# Fitting a helical minibinder to cytochrome c

The surface this binder covers on a Burkholderiaceae cytochrome c has two parts: a leucine-rich stretch near the N-terminus, and a helical patch with neighbouring loops further along the chain. The starting design, an 84-residue minibinder, lays two helices across them.

Target sequence: MNALSRLVRTLRQHGLPILLLACGAASARAQTIDNARALQNYTLNCMGCHSPTGAGVAGKIPPLRHALGYFMHLPQGREFAVRVPGASNSALDDSELAEVVNWLLISYNREELPADFRPYTAEEVARLRRPALAEVAQRRAHLVEMLHRQGITDVKPSY

Starting design: SEDLEELAELYKEFKKALRALSRARLRAKVQEVLARNAGNSDIDEILMQLYKVRQQEKRVLKAEMRALRKFMDIVYEEIVKEEQ

Computed backbone of the complex, before any changes:
Amino acid sequence: MNALSRLVRTLRQHGLPILLLACGAASARAQTIDNARALQNYTLNCMGCHSPTGAGVAGKIPPLRHALGYFMHLPQGREFAVRVPGASNSALDDSELAEVVNWLLISYNREELPADFRPYTAEEVARLRRPALAEVAQRRAHLVEMLHRQGITDVKPSY
Amino acid sequence: SEDLEELAELYKEFKKALRALSRARLRAKVQEVLARNAGNSDIDEILMQLYKVRQQEKRVLKAEMRALRKFMDIVYEEIVKEEQ
Repeated sequence: MNALSRLVRTLRQHGLPILLLACGAASARAQTIDNARALQNYTLNCMGCHSPTGAGVAGKIPPLRHALGYFMHLPQGREFAVRVPGASNSALDDSELAEVVNWLLISYNREELPADFRPYTAEEVARLRRPALAEVAQRRAHLVEMLHRQGITDVKPSY
Repeated sequence: SEDLEELAELYKEFKKALRALSRARLRAKVQEVLARNAGNSDIDEILMQLYKVRQQEKRVLKAEMRALRKFMDIVYEEIVKEEQ
């Protein structure tokens, strides 16, 4: 076994396990506010694409603020919100996903929600969440068309 | 070569480990921000603090990935030289 083979083996035996141990040891936990879990999970799983305000990115990432709530007027919209790949394929469990989506709806979409809106439950998320949607932009445009036919015209098909 | 295949697998595992470490660091920093803001009702201010922490972690991970790539390129070139 030559020196390079020993180096690679040494990195695998010691370097990788040490790095993996450091990942485990870095875990810490302190929950101090009622929405803390939702804010944490939004930051870790959603904010990278949807921004700190939920505004999204024009032409690329649809907005969540003053936008997502319109889709709650349709059963197909409730399904859509949890089947987008960012939600469906996230590492969040069904309870955590329900929690962050409910927070987004109530905090960012109060005026857009139906009067009879009921928050998601973990059980509803489990039923709806999979499989992840393949043609998200096309599905969203179809839902916006359905909303327009119901007289909900403030939601735009483009973003 | 067998050594190059092993190096490629090791590179993949180190990248995965760096991403996991980055996420653990970010989670800890996010928890720190949330604790510091107990009693703060300005959610938009809290989200901007969380965004800043996220952006800093993104820069750190990018630098770590660049360093890992340079190290792996050096090892790759040494294996190629020895196999010649």

All structures and changes in binding described here come from computation, not from laboratory measurement. Each trial mutates the running best, which at first is the starting design. Residues belong to the binder unless marked as the target's.

## The two helices and the patch at target Pro52

Problem 1. What happens when Glu6Tyr and Leu21Met in helix 1 join Tyr51Val in helix 2?

Solution. Predicted affinity decreases sharply. Glu6 normally forms a salt bridge with target Arg12, Leu21 meets target Ala22 and Cys23, and Tyr51 rests on target Met47 and Pro52. The variant cannot be placed reliably, so the lost charge and the lost ring at position 51 are only suspects.

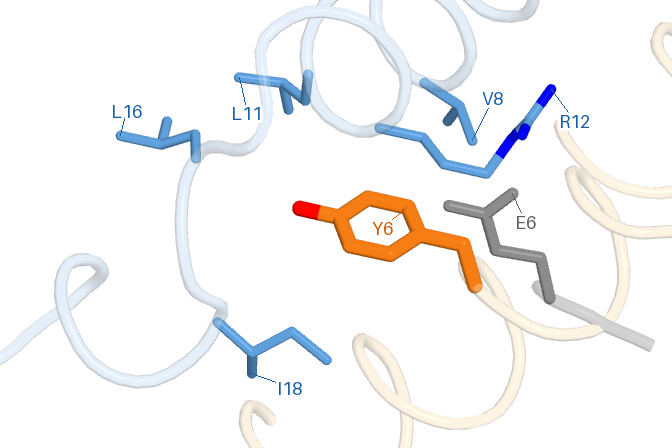
Glu6Tyr near target Val8 and Arg12, with the old side chain gray, the new one orange and target residues blue. Here and below, any dashes link polar atoms that lie close in one sampled model; the text counts only contacts that most of the models share.

Problem 2. How do Tyr51Arg and Ile79Val, both in helix 2, fare?

Solution. The pair underperforms the running best in silico. Arg51 still reaches target Pro52 but gives up target Met47, and the shorter Val79 loses target Leu4. Some helix 1 contacts also disappear. A flexible, charged side chain may cover the nonpolar methionine and proline less well than a ring does, though either mutation could be responsible.

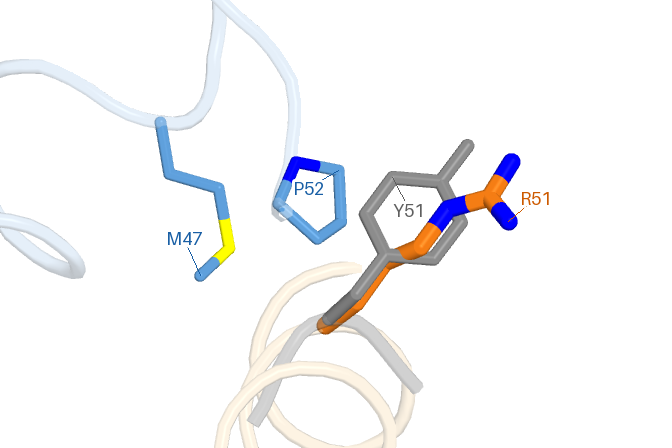
Tyr51Arg beside target Met47 and Pro52.

Problem 3. What about Glu32Ala in helix 1 with Ala38Lys in the connecting loop?

Solution. There is a large decrease in predicted affinity, and no dependable binding arrangement emerges. Beforehand, Glu32 has no lasting target contact and Ala38 only grazes target Thr32 and Ile33, so the contacts do not explain the result.

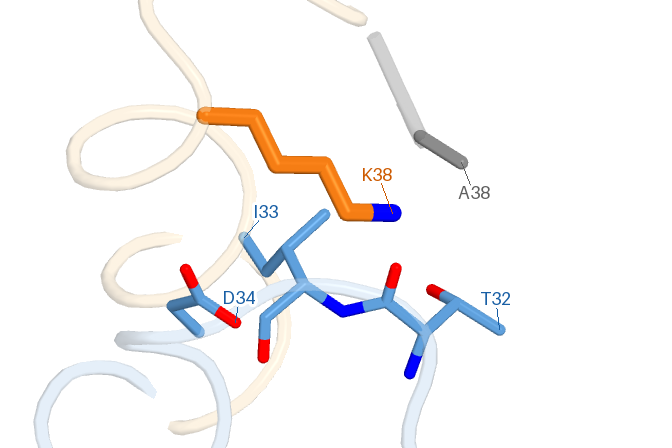
Ala38Lys, laid onto the earlier pose, near target Thr32, Ile33 and Asp34.

Problem 4. Where do Ala35Ile in helix 1 and Tyr51Leu and Phe71Leu in helix 2 lead?

Solution. Predicted affinity decreases. Ile35 only brushes the target, and Leu51 keeps the tyrosine's partners, target Met47 and Pro52. Leu71 loses target Leu11, as does the unchanged Phe14, while Glu6 loses its salt bridge to target Arg12. Leucine may fill position 51 less fully than tyrosine, but its effect is not isolated.

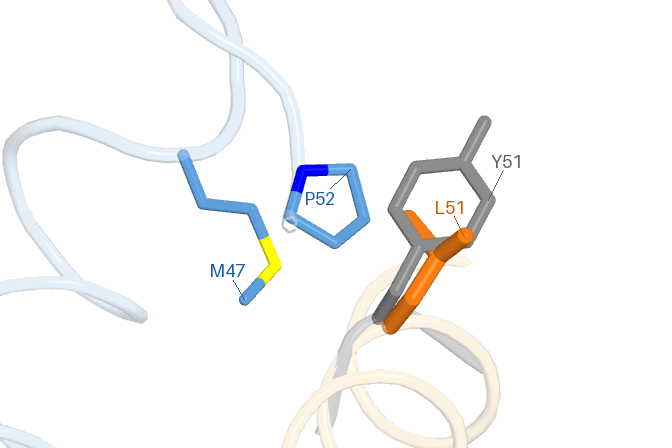
Tyr51Leu against target Met47 and Pro52.

Problem 5. What follows from Phe14Tyr in helix 1 with Met48Glu and Tyr51Glu in helix 2?

Solution. The variant underperforms badly in silico, and its position on the target is uncertain. In the running best, Phe14 lies among target Leu11, Gly15, Leu16 and Leu19, while Met48 and Tyr51 share target Pro52. Each mutation brings a more polar group to a nonpolar surface, where shedding water is probably costly.

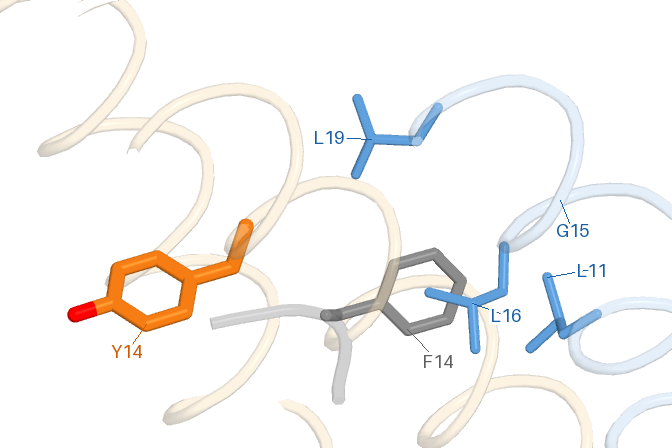
Phe14Tyr, laid onto the earlier pose, among target Leu11, Gly15, Leu16 and Leu19.

## Around target Leu39

Problem 6. How does the binder respond to a new tyrosine in each helix, Leu34Tyr and Val75Tyr?

Solution. Predicted affinity decreases steeply. Leu34 ordinarily sits against target Ala36, Leu39 and Gln40, whereas Val75 just skims target Leu7 and Val8. A bulky ring might crowd the site at position 34, but there is no trustworthy complex in which to check.

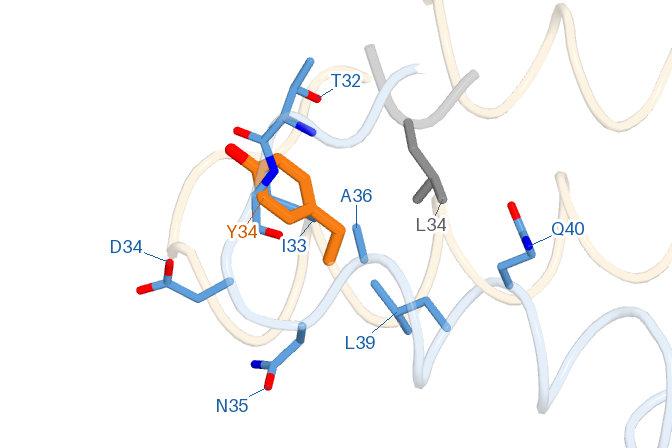
Leu34Tyr, overlaid on the earlier pose, near target Ala36, Leu39 and Gln40.

Problem 7. What do two methionines in helix 2, Leu47Met and Phe71Met, do?

Solution. Predicted affinity increases, and both mutations enter the running best. Binder Met47 keeps the leucine's contacts with target Leu39, Tyr42 and Trp103 and adds target Pro52. Met71 and Phe14 lose target Leu11, and Leu34 loses target Gln40. The longer, flexible side chain at position 47 plausibly suits this hydrophobic pocket, although the two mutations are not tested separately.

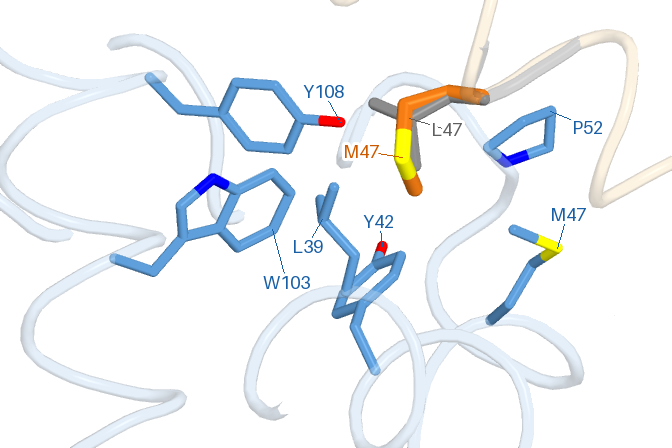
Leu47Met among target Leu39, Tyr42, Pro52 and Trp103.

Problem 8. What comes of Leu10Ile and Leu34Tyr, both in helix 1?

Solution. This pair greatly underperforms the new running best in silico and finds no clear docking position. Leu10 otherwise touches target Leu11 and Arg12, and Leu34 touches target Ile33, Ala36 and Leu39. A second setback involving Tyr34 strengthens the suspicion that it fits poorly.

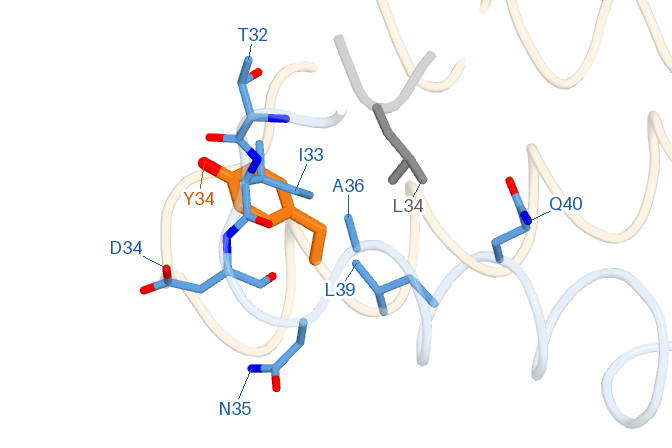
Leu34Tyr, overlaid on the earlier pose, beside target Ile33, Ala36 and Leu39.

Problem 9. How do the nonpolar substitutions Gln31Leu in helix 1 and Glu78Phe in helix 2 turn out?

Solution. Predicted affinity decreases greatly, leaving the binding geometry unresolved. In the running best, binder Gln31 lightly touches target Gln31 and Gln40, and Glu78 rests on target Leu4. Leucine cannot make the hydrogen bond to target Gln40 seen in the starting design, but these contacts hardly explain so large a change.

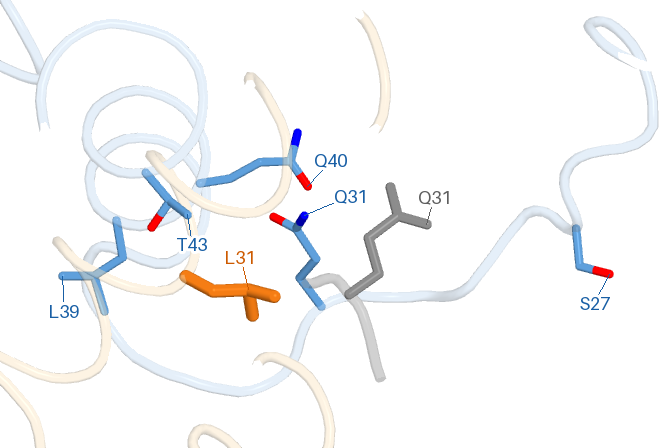
Gln31Leu, laid onto the earlier pose, near target Gln31 and Gln40.

Problem 10. What is the effect of Asp3Tyr and Leu34Met, at opposite ends of helix 1?

Solution. The design underperforms by a wide margin in silico and cannot be positioned with confidence. The original Asp3 hydrogen-bonds to target Ser5, and Leu34 nestles against target Ile33, Ala36 and Leu39. Methionine is also hydrophobic, so if position 34 is responsible, leucine's branched shape may matter.

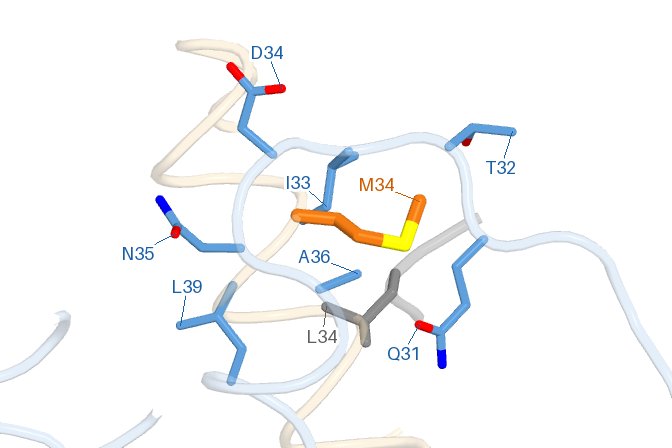
Leu34Met, laid onto the earlier pose, near target Ile33, Ala36 and Leu39.

## From the target's N-terminal stretch to its Thr43

Problem 11. What happens to helix 1 with Phe14Pro and Leu21Tyr?

Solution. Predicted affinity is essentially unchanged, and the running best stays. Position 14 lets go of target Gly15, Leu16 and Leu19, and position 21 of target Ala22 and Cys23. The binder shifts, and Asp3 and Leu10 lose contacts too. Tolerating all this, including a proline that would usually disturb a helix, suggests that the target's N-terminal stretch contributes little.

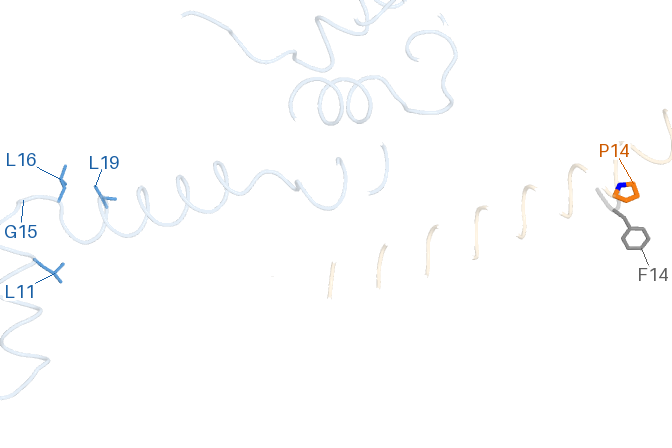
Phe14Pro with target Leu11, Gly15, Leu16 and Leu19.

Problem 12. How does Val30Ser in helix 1 fare alongside Ile79Leu in helix 2?

Solution. A steep decrease in predicted affinity follows, with no reliable placement. Val30 normally presses against target Gln40 and Thr43, while Ile79 merely grazes target Leu4 and Val8. Replacing valine with small, polar serine seems the likelier cause, since it removes nonpolar surface facing the target helix.

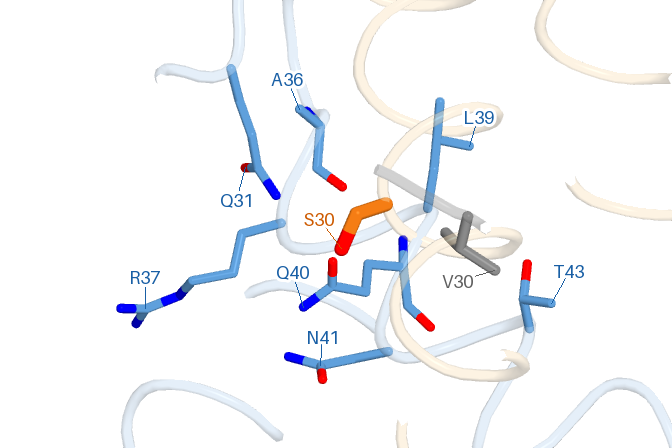
Val30Ser, overlaid on the earlier pose, near target Gln40 and Thr43.

Problem 13. What results from Ala20Pro in helix 1 with Arg54Tyr and Glu78Ile in helix 2?

Solution. The variant outperforms the running best in silico, and all three mutations carry forward. Arg54 had touched target Met47 and hydrogen-bonded to the backbone of target Thr43. Tyr54 trades that bond for packing across target Thr43, Met47 and Gly48, where glycine's lack of a side chain may leave room for a flat ring.

Pro20 and Ile78 make no lasting contact, giving up target Cys23 and Leu4, and Glu13 and Ala17 also release the N-terminal stretch. The ring is an appealing explanation, but the gain belongs to the combination.

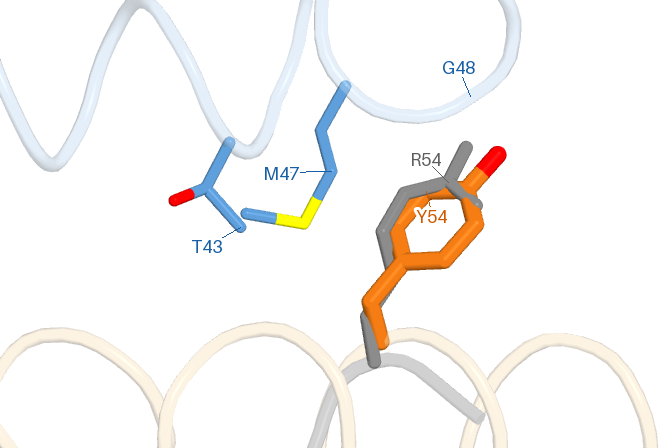
Arg54Tyr against target Thr43, Met47 and Gly48.

## Along the target helix, from Leu39 to Gly48

Problem 14. What does Val30Ser do when paired with Leu50Lys in helix 2?

Solution. Predicted affinity decreases sharply, and the complex is poorly defined. The valine that meets target Gln40 and Thr43 is again removed. Leu50 only skims target Leu39, Thr43 and Met47, but lysine would bring a charge into those uncharged surroundings, so both mutations may hurt.

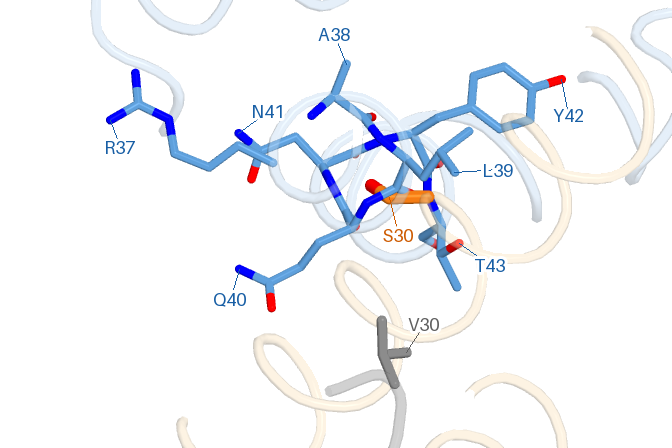
Val30Ser, laid onto the earlier pose, beside target Leu39, Gln40 and Thr43.

Problem 15. And if Leu50Lys comes with Leu26Ser in helix 1 instead?

Solution. This version also underperforms heavily in silico, without a convincing bound arrangement. Leu26 ordinarily lies against target Leu44, a hydrophobic pairing that serine is unlikely to reproduce. Since Lys50 is present too, the cost cannot be divided between them.

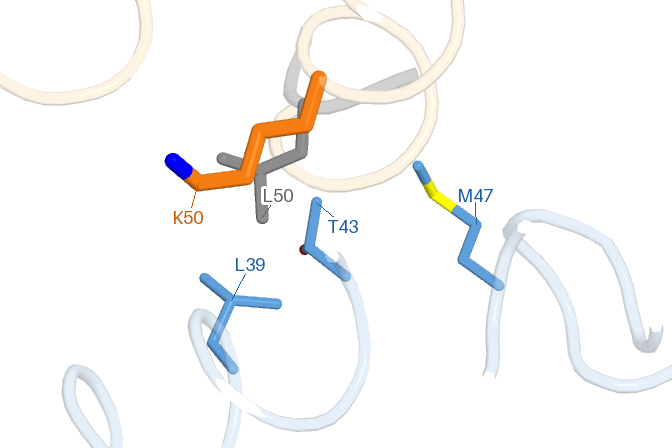
Leu50Lys near target Leu39, Thr43 and Met47.

Problem 16. How do Phe14Tyr, Leu21Gln and Val30Ile, all in helix 1, compare with the running best?

Solution. Predicted affinity decreases greatly, and the binder's placement becomes doubtful. By now Phe14 and Leu21 have no persistent target contacts, which points toward Val30, set against target Gln40 and Thr43. Taken with the serine variants, this hints at a site sized for valine, though indirect effects of the other mutations remain possible.

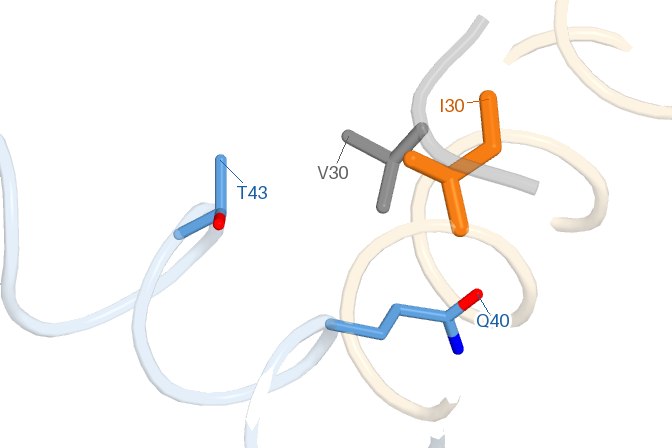
Val30Ile, overlaid on the earlier pose, against target Gln40 and Thr43.

Problem 17. What about Met48Glu, Leu50Gln and the reversion Met71Phe, all in helix 2?

Solution. The trio underperforms in silico. Glu48 loses target Pro52, and binder Met47 slips away from target Trp103. Gln50 makes firmer contact with target Thr43 than leucine did, while position 71 stays off the target. Weaker hydrophobic packing around target Pro52 is a reasonable reading.

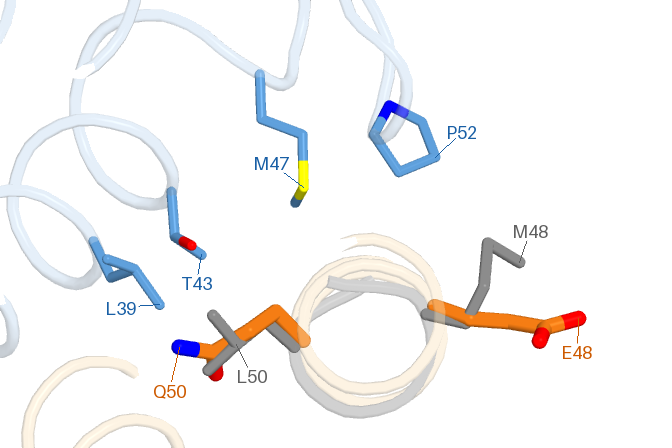
Leu50Gln and Met48Glu with target Leu39, Thr43, Met47 and Pro52.

Problem 18. Where do Gln31Tyr in helix 1 and Tyr51Leu and Tyr54Asn in helix 2 take the design?

Solution. They bring a large decrease in predicted affinity. Tyr31 touches target Ala30 in place of glutamine's hydrogen bond to target Gln40, and Leu51 retains target Met47 and Pro52. Asn54 hydrogen-bonds to the backbone of target Thr43 but loses the ring's packing. Arg27 gains hydrogen bonds to target Gln40, yet the new polar contacts apparently cannot replace what is lost.

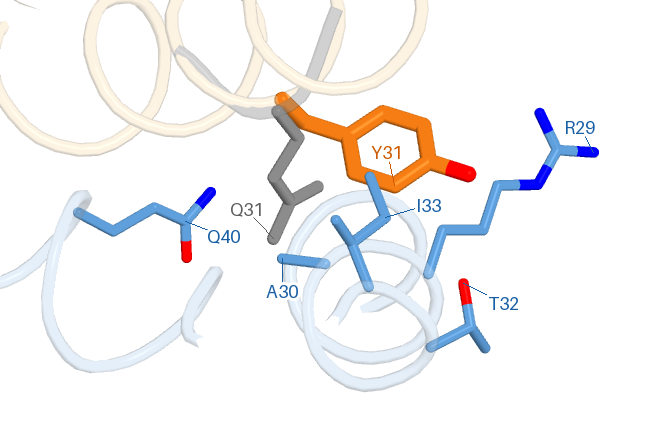
Gln31Tyr near target Ala30 and Gln40, with the old binder laid onto the new pose.

## The whole interface

The best design overall comes from trial 13 and carries Ala20Pro, Leu47Met, Arg54Tyr, Phe71Met and Glu78Ile. It outperforms the starting design in silico, and its interface is predicted with confidence.

Final design: SEDLEELAELYKEFKKALRPLSRARLRAKVQEVLARNAGNSDIDEIMMQLYKVYQQEKRVLKAEMRALRKMMDIVYEIIVKEEQ

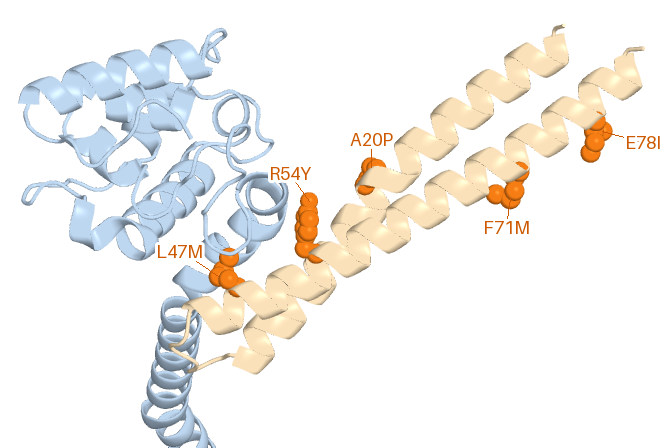
The final complex, with the target pale blue, the binder pale orange and side chains that differ from the start as orange spheres.

The predictions favor a binder that grips the target's helical surface from Ala36 to Gly48, together with its Pro52 and Trp103. Contacts with the target's N-terminal stretch appear largely dispensable.

On helix 1, they favor aliphatic side chains of the appropriate size: Leu26 on target Leu44, Val30 on target Gln40 and Thr43, and Leu34 on target Ala36 and Leu39. Arg23 and Arg27 also lean on target Leu44. Polar links complete the modelled interface: Gln31 to target Gln40, Arg23 to target Asn45 and the Leu44 backbone, and, from helix 2, Asp44 to target Arg65. Arg23, Arg27 and Asp44 are never mutated, so their importance is untested.

On helix 2, the predictions favor methionine at position 47 against target Tyr42, Pro52 and Trp103, methionine at 48 against target Pro52, and tyrosines at 51 and 54 around target Met47.

They argue against charges at binder positions 48, 50 and 51, serine at 26 or 30, extra bulk at 30, and replacing Gln31 or Leu34. Because every trial combines mutations, these preferences are inferences from recurring patterns and modelled contacts.